Substitutions in a minibinder against a thioredoxin family protein

The target is a thioredoxin family protein from Breznakia.

Target sequence: MKHCKWMLALLSLTFIITGCFNSRNSEKSMEIDAETVIEKTVNRETFLLLIVNDDCDPCEDLMSLIKVPLAKNQITLYRLNYADVSNDMADQLQLMLTSYSSWPALVYVKDGEVYSGSVYEYSLDPEGWETWLINQGLIPQN

Starting binder sequence: SLEMVKRRMALLIKSRRKAKEAGEADEQFNKDLDSYMKKVNKYIEKGSMSEKEGKELFAEGRQILMDNLAKVFERRRQ

Folding the sequences together gives this model.
């Protein structure tokens, strides 16, 4: 019974084991600096990034809205405070990620790639956060 | 848009300058950037760029940077 499922996973689907490891790491938000964001991106990682700034009430609003849905789905939220980013690192972030002029923003990096639909700016559509998370496959419908 | 691609090219040129100042002469990065600049300059001369062309050039510029930064991070680990 269990051995048959494990043998199939061994032959075809080692990614299932990797997925389980990622699920265990998704229960909290983690502060991250710009250099680490760039390193994860060039290493072709998949991760969810929240970009915030100092004195940002809308940042707190979005964080309070997404905290429980992300935790329920075991999604790790990496948080970058743009106020801590040097001008040099800001240039590299703009080259790596599509920079946005409004905070807070969510960026879903997939295998080191950022597509046009993989960025959400709260100020442009405050009510769209849940639909955006669903569209990324980060949380389920309903 | 052509404006966004021009900005990305300018940032790539800045990145090349910084790599040179750090004593890192990367011939492959220089070659890729020179080729990229020729492509972008053709659109600058035309004065227009389609949305599809812009997305493709934007992605190409990003890949050039990613390849260079991967080498930089690899060297720092040594």
């Amino acid at each position: 019974m269990k051995h048959c499922k494990w043998m199939l996973a061994l032959l075809s689907l080692t990614f299932i084991i990797t997925g389980c490891f990622n699920s265990r790491n998704s229960e909290k938000s983690m502060e991250i600096d710009a250099e680490t964001v760039i390193e994860k991106t060039v290493n072709r990682e998949t991760f969810l990034l929240l970009i915030v700034n100092d004195d940002c009430d809308p940042c707190e609003d979005l964080m309070s809205l997404i905290k429980v849905p992300l935790a329920k789905n075991q999604i790790t939220l990496y948080r970058l405070n743009y106020a801590d980013v040097s001008n040099d690192m800001a240039d590299q972030l703009q080259l790596m990620l599509t920079s946005y002029s409004s905070w807070p923003a969510l960026v879903y990096v997939k295998d080191g790639e950022v597509y046009s639909g993989s960025v959400y700016e709260y100020s442009l559509d405050p009510e769209g956060w849940e639909t955006w998370l669903i569209n990324q496959g980060l949380i389920p419908q309903n | 848009s052509l404006e966004m691609v021009k900005r990305r090219m300018a940032l790539l040129i800045k990145s090349r300058r910084k790599a040179k100042e750090a004593g890192e002469a990367d011939e492959q990065f220089n070659k890729d950037l020179d080729s990229y600049m020729k492509k972008v300059n053709k659109y600058i001369e035309k004065g227009s760029m389609s949305e599809k062309e812009g997305k493709e050039l934007f992605a190409e510029g990003r890949q050039i940077l990613m390849d260079n930064l991967a080498k930089v991070f690899e060297r720092r680990r040594q």

All structures and binding effects here are model predictions, and experiments might show otherwise.

Trial 1 introduces p.Leu11Ala, p.Arg62Asn, p.Leu69Val and p.Phe73Tyr, and predicted binding is far looser than for the starting design, which remains the current lead. In that design, binder Arg62 hydrogen-bonds to the target backbone at Met96 and Gly112 and forms a salt bridge with Glu113, while binder Leu11 rests against target Asp91, Gln94 and Leu95. Shorter side chains may not reach these partners, but the variant cannot be placed reliably, and no single substitution can be blamed.

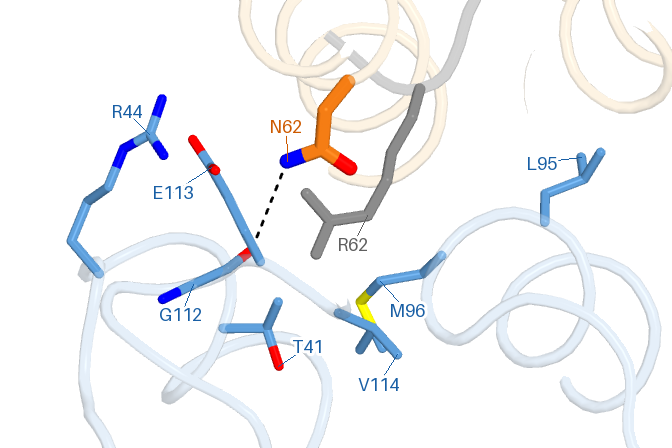
The p.Arg62Asn site near target Met96, Gly112 and Glu113, with the old side chain gray, the new one orange and target residues blue. In every panel, a dashed line is a polar contact in that particular model; some don't hold up in repeat predictions, and the text doesn't count them.

In trial 2, with p.Leu12Met, p.Phe58His, p.Met66Leu and p.Leu69Phe, modelled binding gets much worse. Of the original binder residues, only Met66 makes substantial contact, lying against target Val42, Arg44 and Met96. Branched leucine may fit there less well than flexible methionine, and a ring at binder position 69 may crowd the same surface, though no dependable complex emerges to show this.

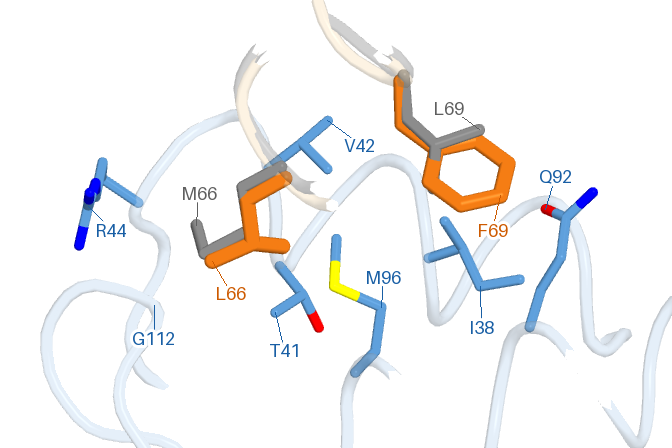
The p.Met66Leu and p.Leu69Phe sites, overlaid on the lead's pose, near target Ile38, Val42 and Met96.

The predicted verdict on trial 3, p.Arg7Met, p.Leu65Met and p.Met66Arg, is far worse. In the current lead, binder Leu65 and Met66 both touch target Met96. The variant's placement is uncertain, but arginine at position 66 would bring a positive charge onto a largely nonpolar patch beside target Arg44, a plausible source of the loss.

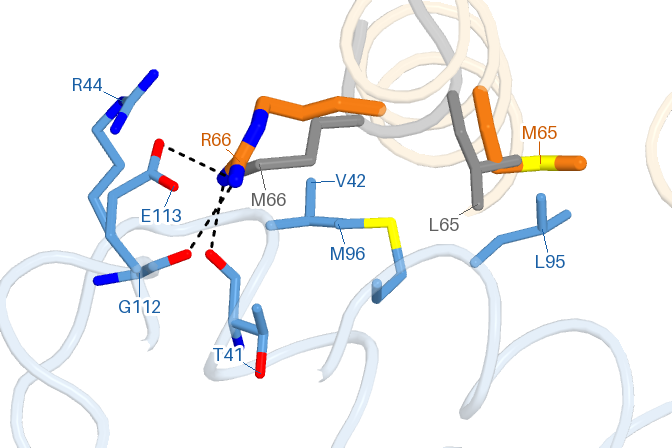
The p.Met66Arg and p.Leu65Met sites near target Arg44, Leu95 and Met96.

Carrying p.Phe73Ile alone in trial 4, the binder is expected to bind far less well than the current lead. Its Phe73 ring lies across Glu35, Ile38, Glu39 and Val42 on a target helix, and isoleucine yields no convincing bound arrangement. Since both residues are hydrophobic, the ring's size or flat shape probably matters.

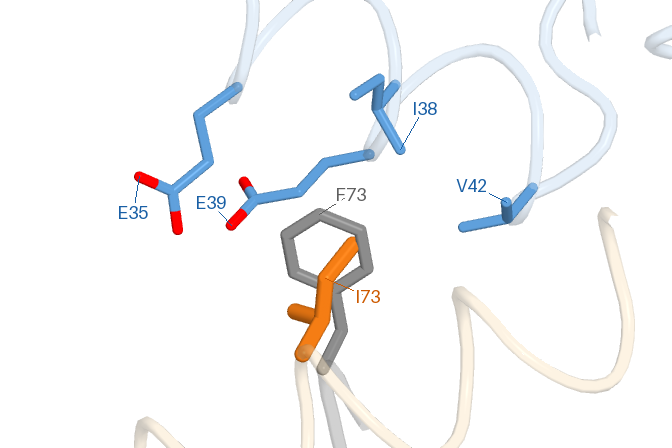
The p.Phe73Ile site with target Glu35, Ile38, Glu39 and Val42.

For trial 5, the model suggests that p.Lys14Thr, p.Lys18Glu and p.Gln63Trp leave affinity much lower. In the current lead, Lys14 and Lys18 pair with target Asp91 and Asp88, and binder Gln63 hydrogen-bonds to target Arg44. Removing both positive charges and facing an aspartate with glutamate probably hurts, although without a reliable structure the bulky tryptophan is also suspect.

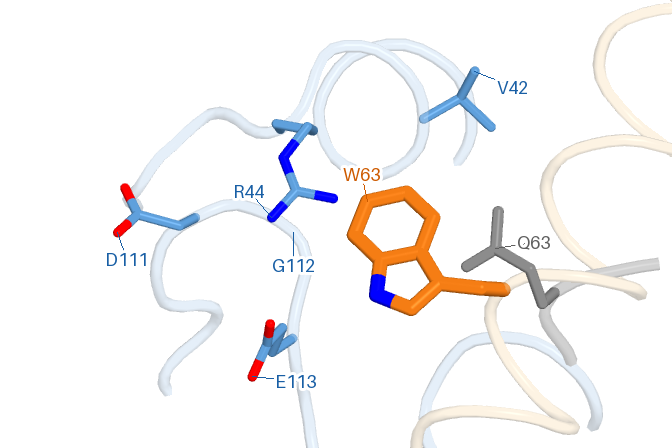
The p.Gln63Trp site near target Arg44 and Glu113.

Trial 6 makes the substitution p.Phe73Leu, and binding is predicted to be looser. Leucine keeps contact with target Glu39 and Val42 but loses Glu35 and Ile38, while binder Leu69 moves into contact with target Ile38. The penalty is milder than with isoleucine, perhaps because leucine suits a helix better, yet it covers less surface than the ring.

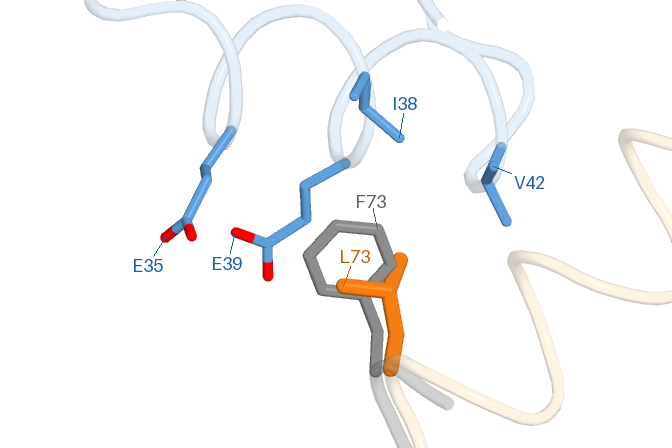
The p.Phe73Leu site with target Glu35, Ile38, Glu39 and Val42.

With p.Gln63Glu in trial 7, computed binding gets better. The hydrogen bond to target Arg44 becomes a salt bridge, which apparently outweighs the like charge of nearby target Glu113. Elsewhere, binder Phe58 and Leu69 settle against target Leu95 and Val42, respectively, and binder Arg8 trades its packing against target Leu95 for a hydrogen bond to the Leu97 backbone. This variant becomes the current lead.

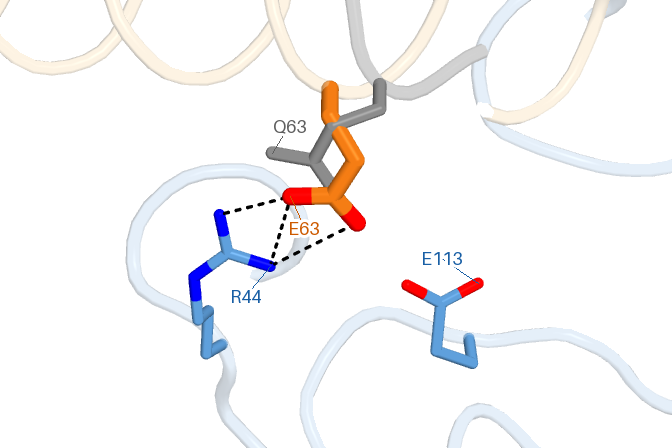
The p.Gln63Glu site with target Arg44 and Glu113.

In a word, the predicted effect of p.Arg77Lys in trial 8 is neutral. Lysine preserves the salt bridge to target Glu39, suggesting that either positive side chain serves. The substitution is not retained.

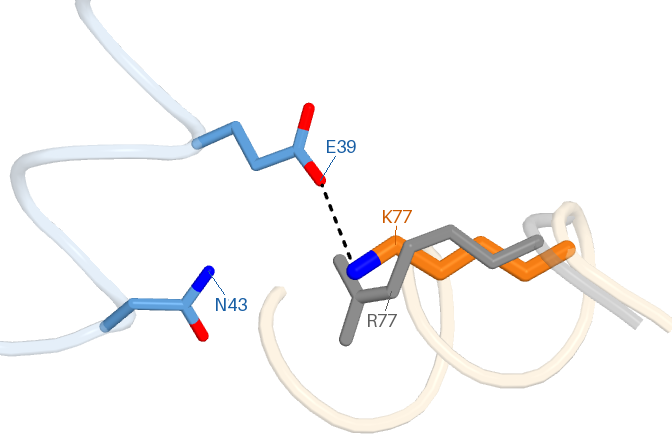
The p.Arg77Lys site with target Glu39 and Asn43.

Carrying p.Phe73Tyr, p.Arg76Lys and p.Arg77Lys in trial 9, the binder is modelled to bind far worse, with no trustworthy position on the target. The lysines conserve the charges that pair with target Glu35 and Glu39, and p.Arg77Lys alone is harmless. Suspicion therefore falls on tyrosine, also present in trial 1, whose hydroxyl may be hard to accommodate against the target helix.

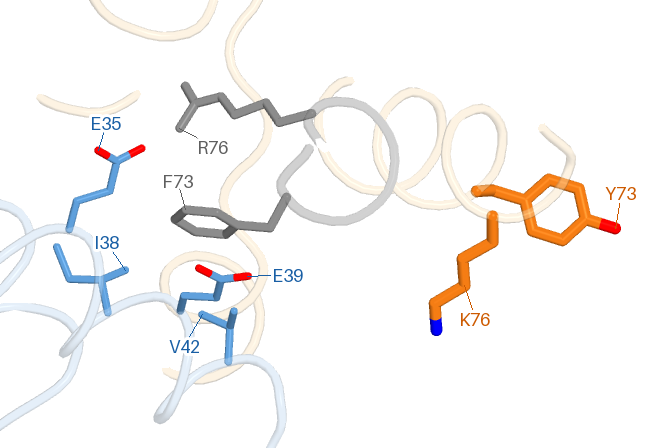
The p.Phe73Tyr and p.Arg76Lys sites, overlaid on the lead's pose, near target Glu35, Ile38 and Glu39.

In trial 10, the model indicates that p.Leu11Ile, p.Leu69Ile and p.Phe73Met reduce affinity sharply. Binder Leu11 and Leu69 originally touch target Leu95 and Val42, respectively, and isoleucine could disturb either fit. The new contacts are unresolved, but losing the Phe73 ring is a likely contributor, given trials 4 and 6.

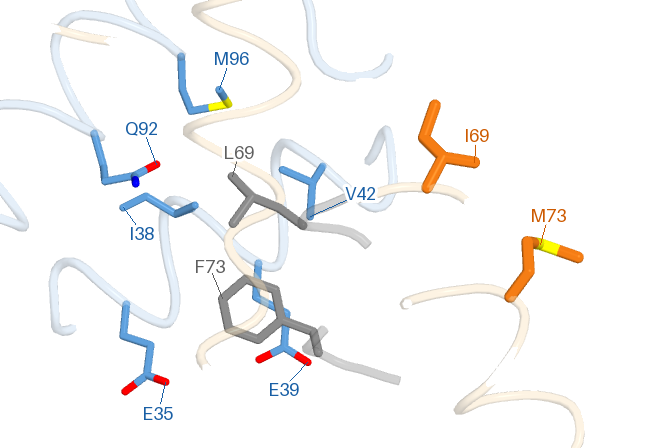
The p.Phe73Met and p.Leu69Ile sites, overlaid on the lead's pose, near target Ile38, Val42 and Met96.

Trial 11 combines p.Met4Phe, p.Phe58Leu, p.Leu69Glu and p.Ala70Gly, and expected binding is far looser. Binder Leu69 and Ala70 both sit against target Val42, where glutamate would bury a charge and glycine would remove contact and could weaken the binder helix. Binder Phe58 meets target Leu95, whereas binder Met4 only grazes target Ser99. With no credible complex, these effects cannot be separated.

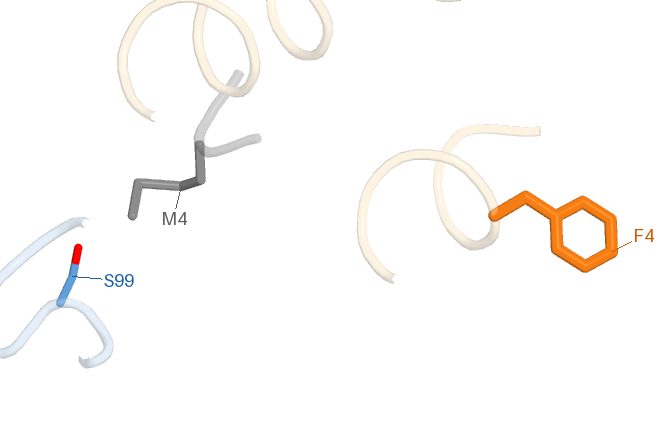
The p.Met4Phe site, overlaid on the lead's pose, near target Ser99.

When it comes to p.Arg8Met, p.Gly54Ala, p.Ala70Lys and p.Arg77Lys in trial 12, predicted binding improves. Binder Met8 replaces hydrogen bonds to the target backbone with nonpolar contact against Leu95. Binder Lys70 still touches target Val42, presumably through its hydrocarbon stem, and Lys77 keeps its salt bridge. Ala54 makes no lasting contact but may steady the binder helix. Target Asp91 also switches partners from binder Lys14 to Arg7. No substitution can be credited alone, and all four pass into the current lead.

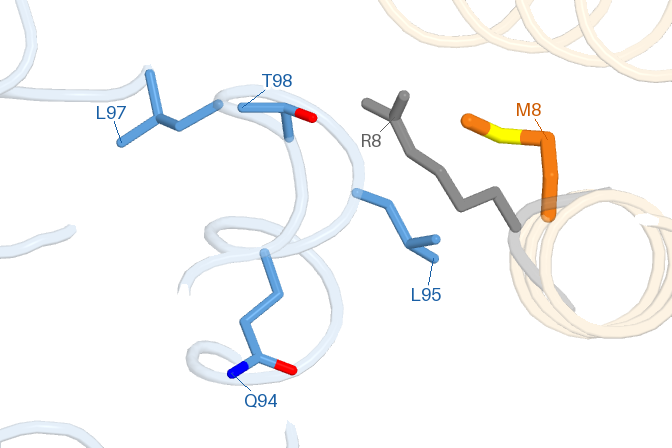
The p.Arg8Met site with target Gln94, Leu95, Leu97 and Thr98.

Summed up in a word, the prediction for p.Leu11Ile, p.Arg16Phe and p.Arg76Lys in trial 13 is better. Binder Ile11 holds target Leu95 and exchanges Gln92 for Asp91, binder Lys76 maintains the bridge to target Glu35, and Phe16 has no stable partner on the target. Binder Met8 now also reaches target Gln94 and Thr98, and binder Leu12 closes on target Leu95, while binder Arg7 loses its contacts and Lys14 loses a bridge to target Asp88. Closer packing around Leu95 may explain the gain. All three substitutions join the current lead, and their acceptance makes position 73 a likelier cause of the losses in trials 9 and 10.

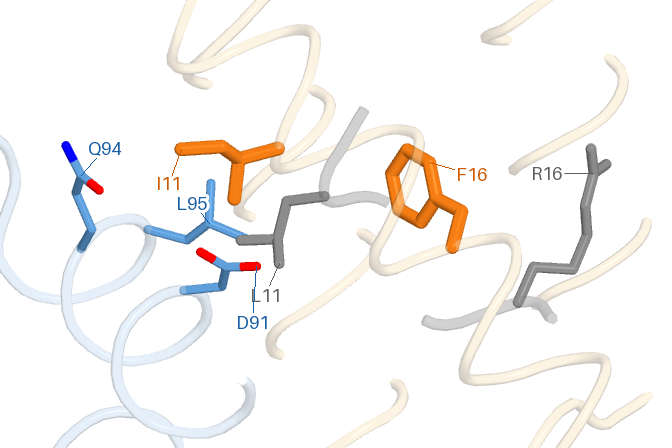
The p.Leu11Ile and p.Arg16Phe sites, with the old binder overlaid on the new pose and target Asp91, Gln94 and Leu95 drawn.

Carrying p.Leu12His, p.Phe58Ala and p.Phe73Trp in trial 14, the binder is predicted to bind much more weakly than the current lead. Its Leu12 and Phe58 both contact target Leu95, which polar histidine and small alanine would probably cover poorly. Tryptophan may also be too large for position 73, but no well-defined complex is available to tell.

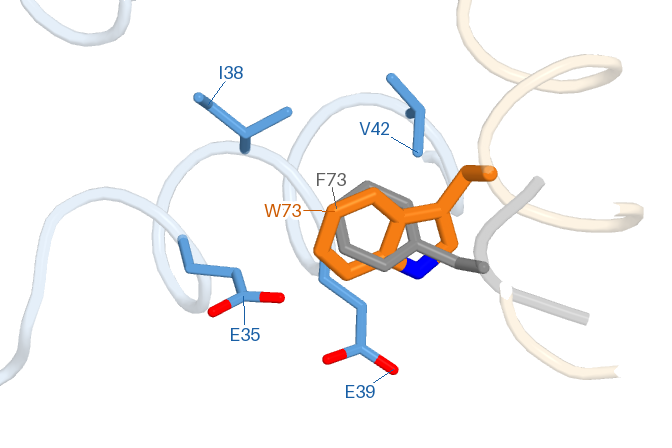
The p.Phe73Trp site with target Glu35, Ile38, Glu39 and Val42.

For trial 15, the model suggests that p.Lys14Arg, p.Phe58Ile, p.Arg62Val and p.Lys76Gln leave affinity far lower. Valine cannot reproduce the side-chain hydrogen bonds or salt bridge of binder Arg62, and glutamine lacks the charge that pairs with target Glu35. These are likely causes, although the binding geometry is uncertain and changes beside target Asp91 and Leu95 may contribute.

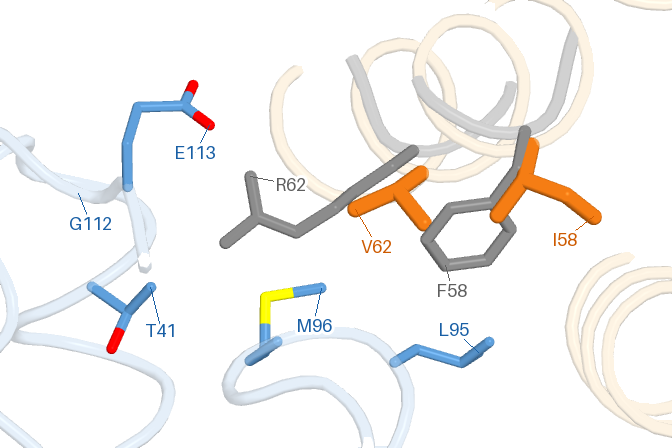
The p.Arg62Val and p.Phe58Ile sites, overlaid on the lead's pose, near target Leu95, Met96 and Glu113.

Trial 16 introduces p.Lys70Leu, and predicted binding is about the same as for the current lead. Leucine retains contact with target Val42 and adds Asn43 without evident benefit, so the binder keeps Lys70.

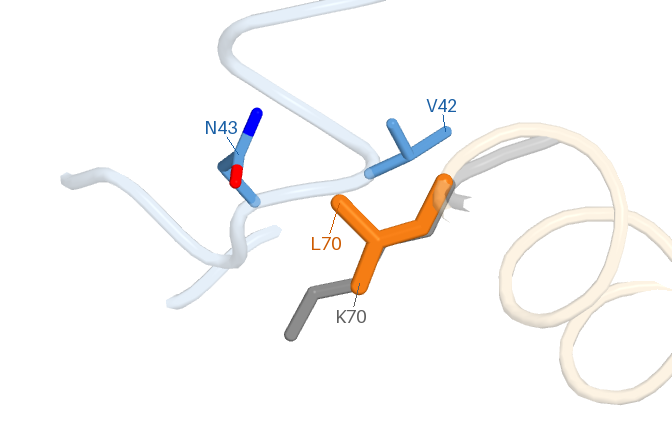
The p.Lys70Leu site with target Val42 and Asn43.

The best design overall comes from trial 13 and is predicted to bind far better than the start. It carries p.Arg8Met, p.Leu11Ile, p.Arg16Phe, p.Gly54Ala, p.Gln63Glu, p.Ala70Lys, p.Arg76Lys and p.Arg77Lys.

Final binder sequence: SLEMVKRMMAILIKSFRKAKEAGEADEQFNKDLDSYMKKVNKYIEKGSMSEKEAKELFAEGREILMDNLKKVFERKKQ

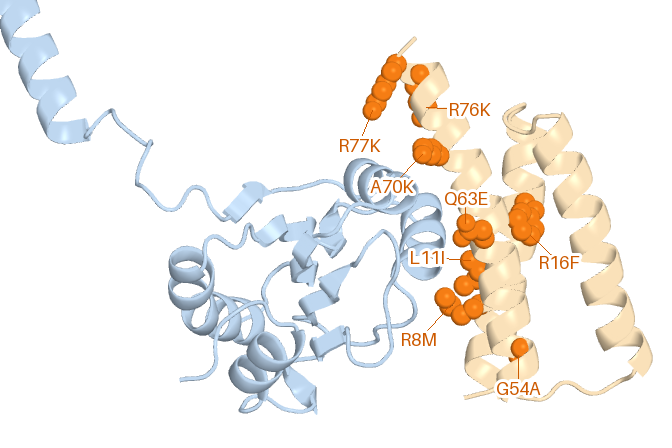
The final complex, with the target pale blue, the binder pale orange and side chains that differ from the start as orange spheres.

The predictions favor a binder that covers two nonpolar patches and complements the charges around them. Target Leu95 takes hydrophobic side chains at binder positions 8, 11, 12 and 58. The patch around target Val42 takes binder Met66, Leu69 and Phe73, with lysine or leucine tolerated at 70. Among charged binder residues, Glu63 suits target Arg44, Arg62 engages the target backbone and Glu113, and binder lysines 14, 18, 76 and 77 match target Asp91, Asp88, Glu35 and Glu39. Single substitutions support Phe73 and Glu63 most directly and argue against aliphatic replacements for the ring. Combined substitutions suggest, less firmly, avoiding other aromatics at 73, charges at 66 or 69, shorter side chains at 58 or 62, and the loss of positive charge opposite the target's acidic residues.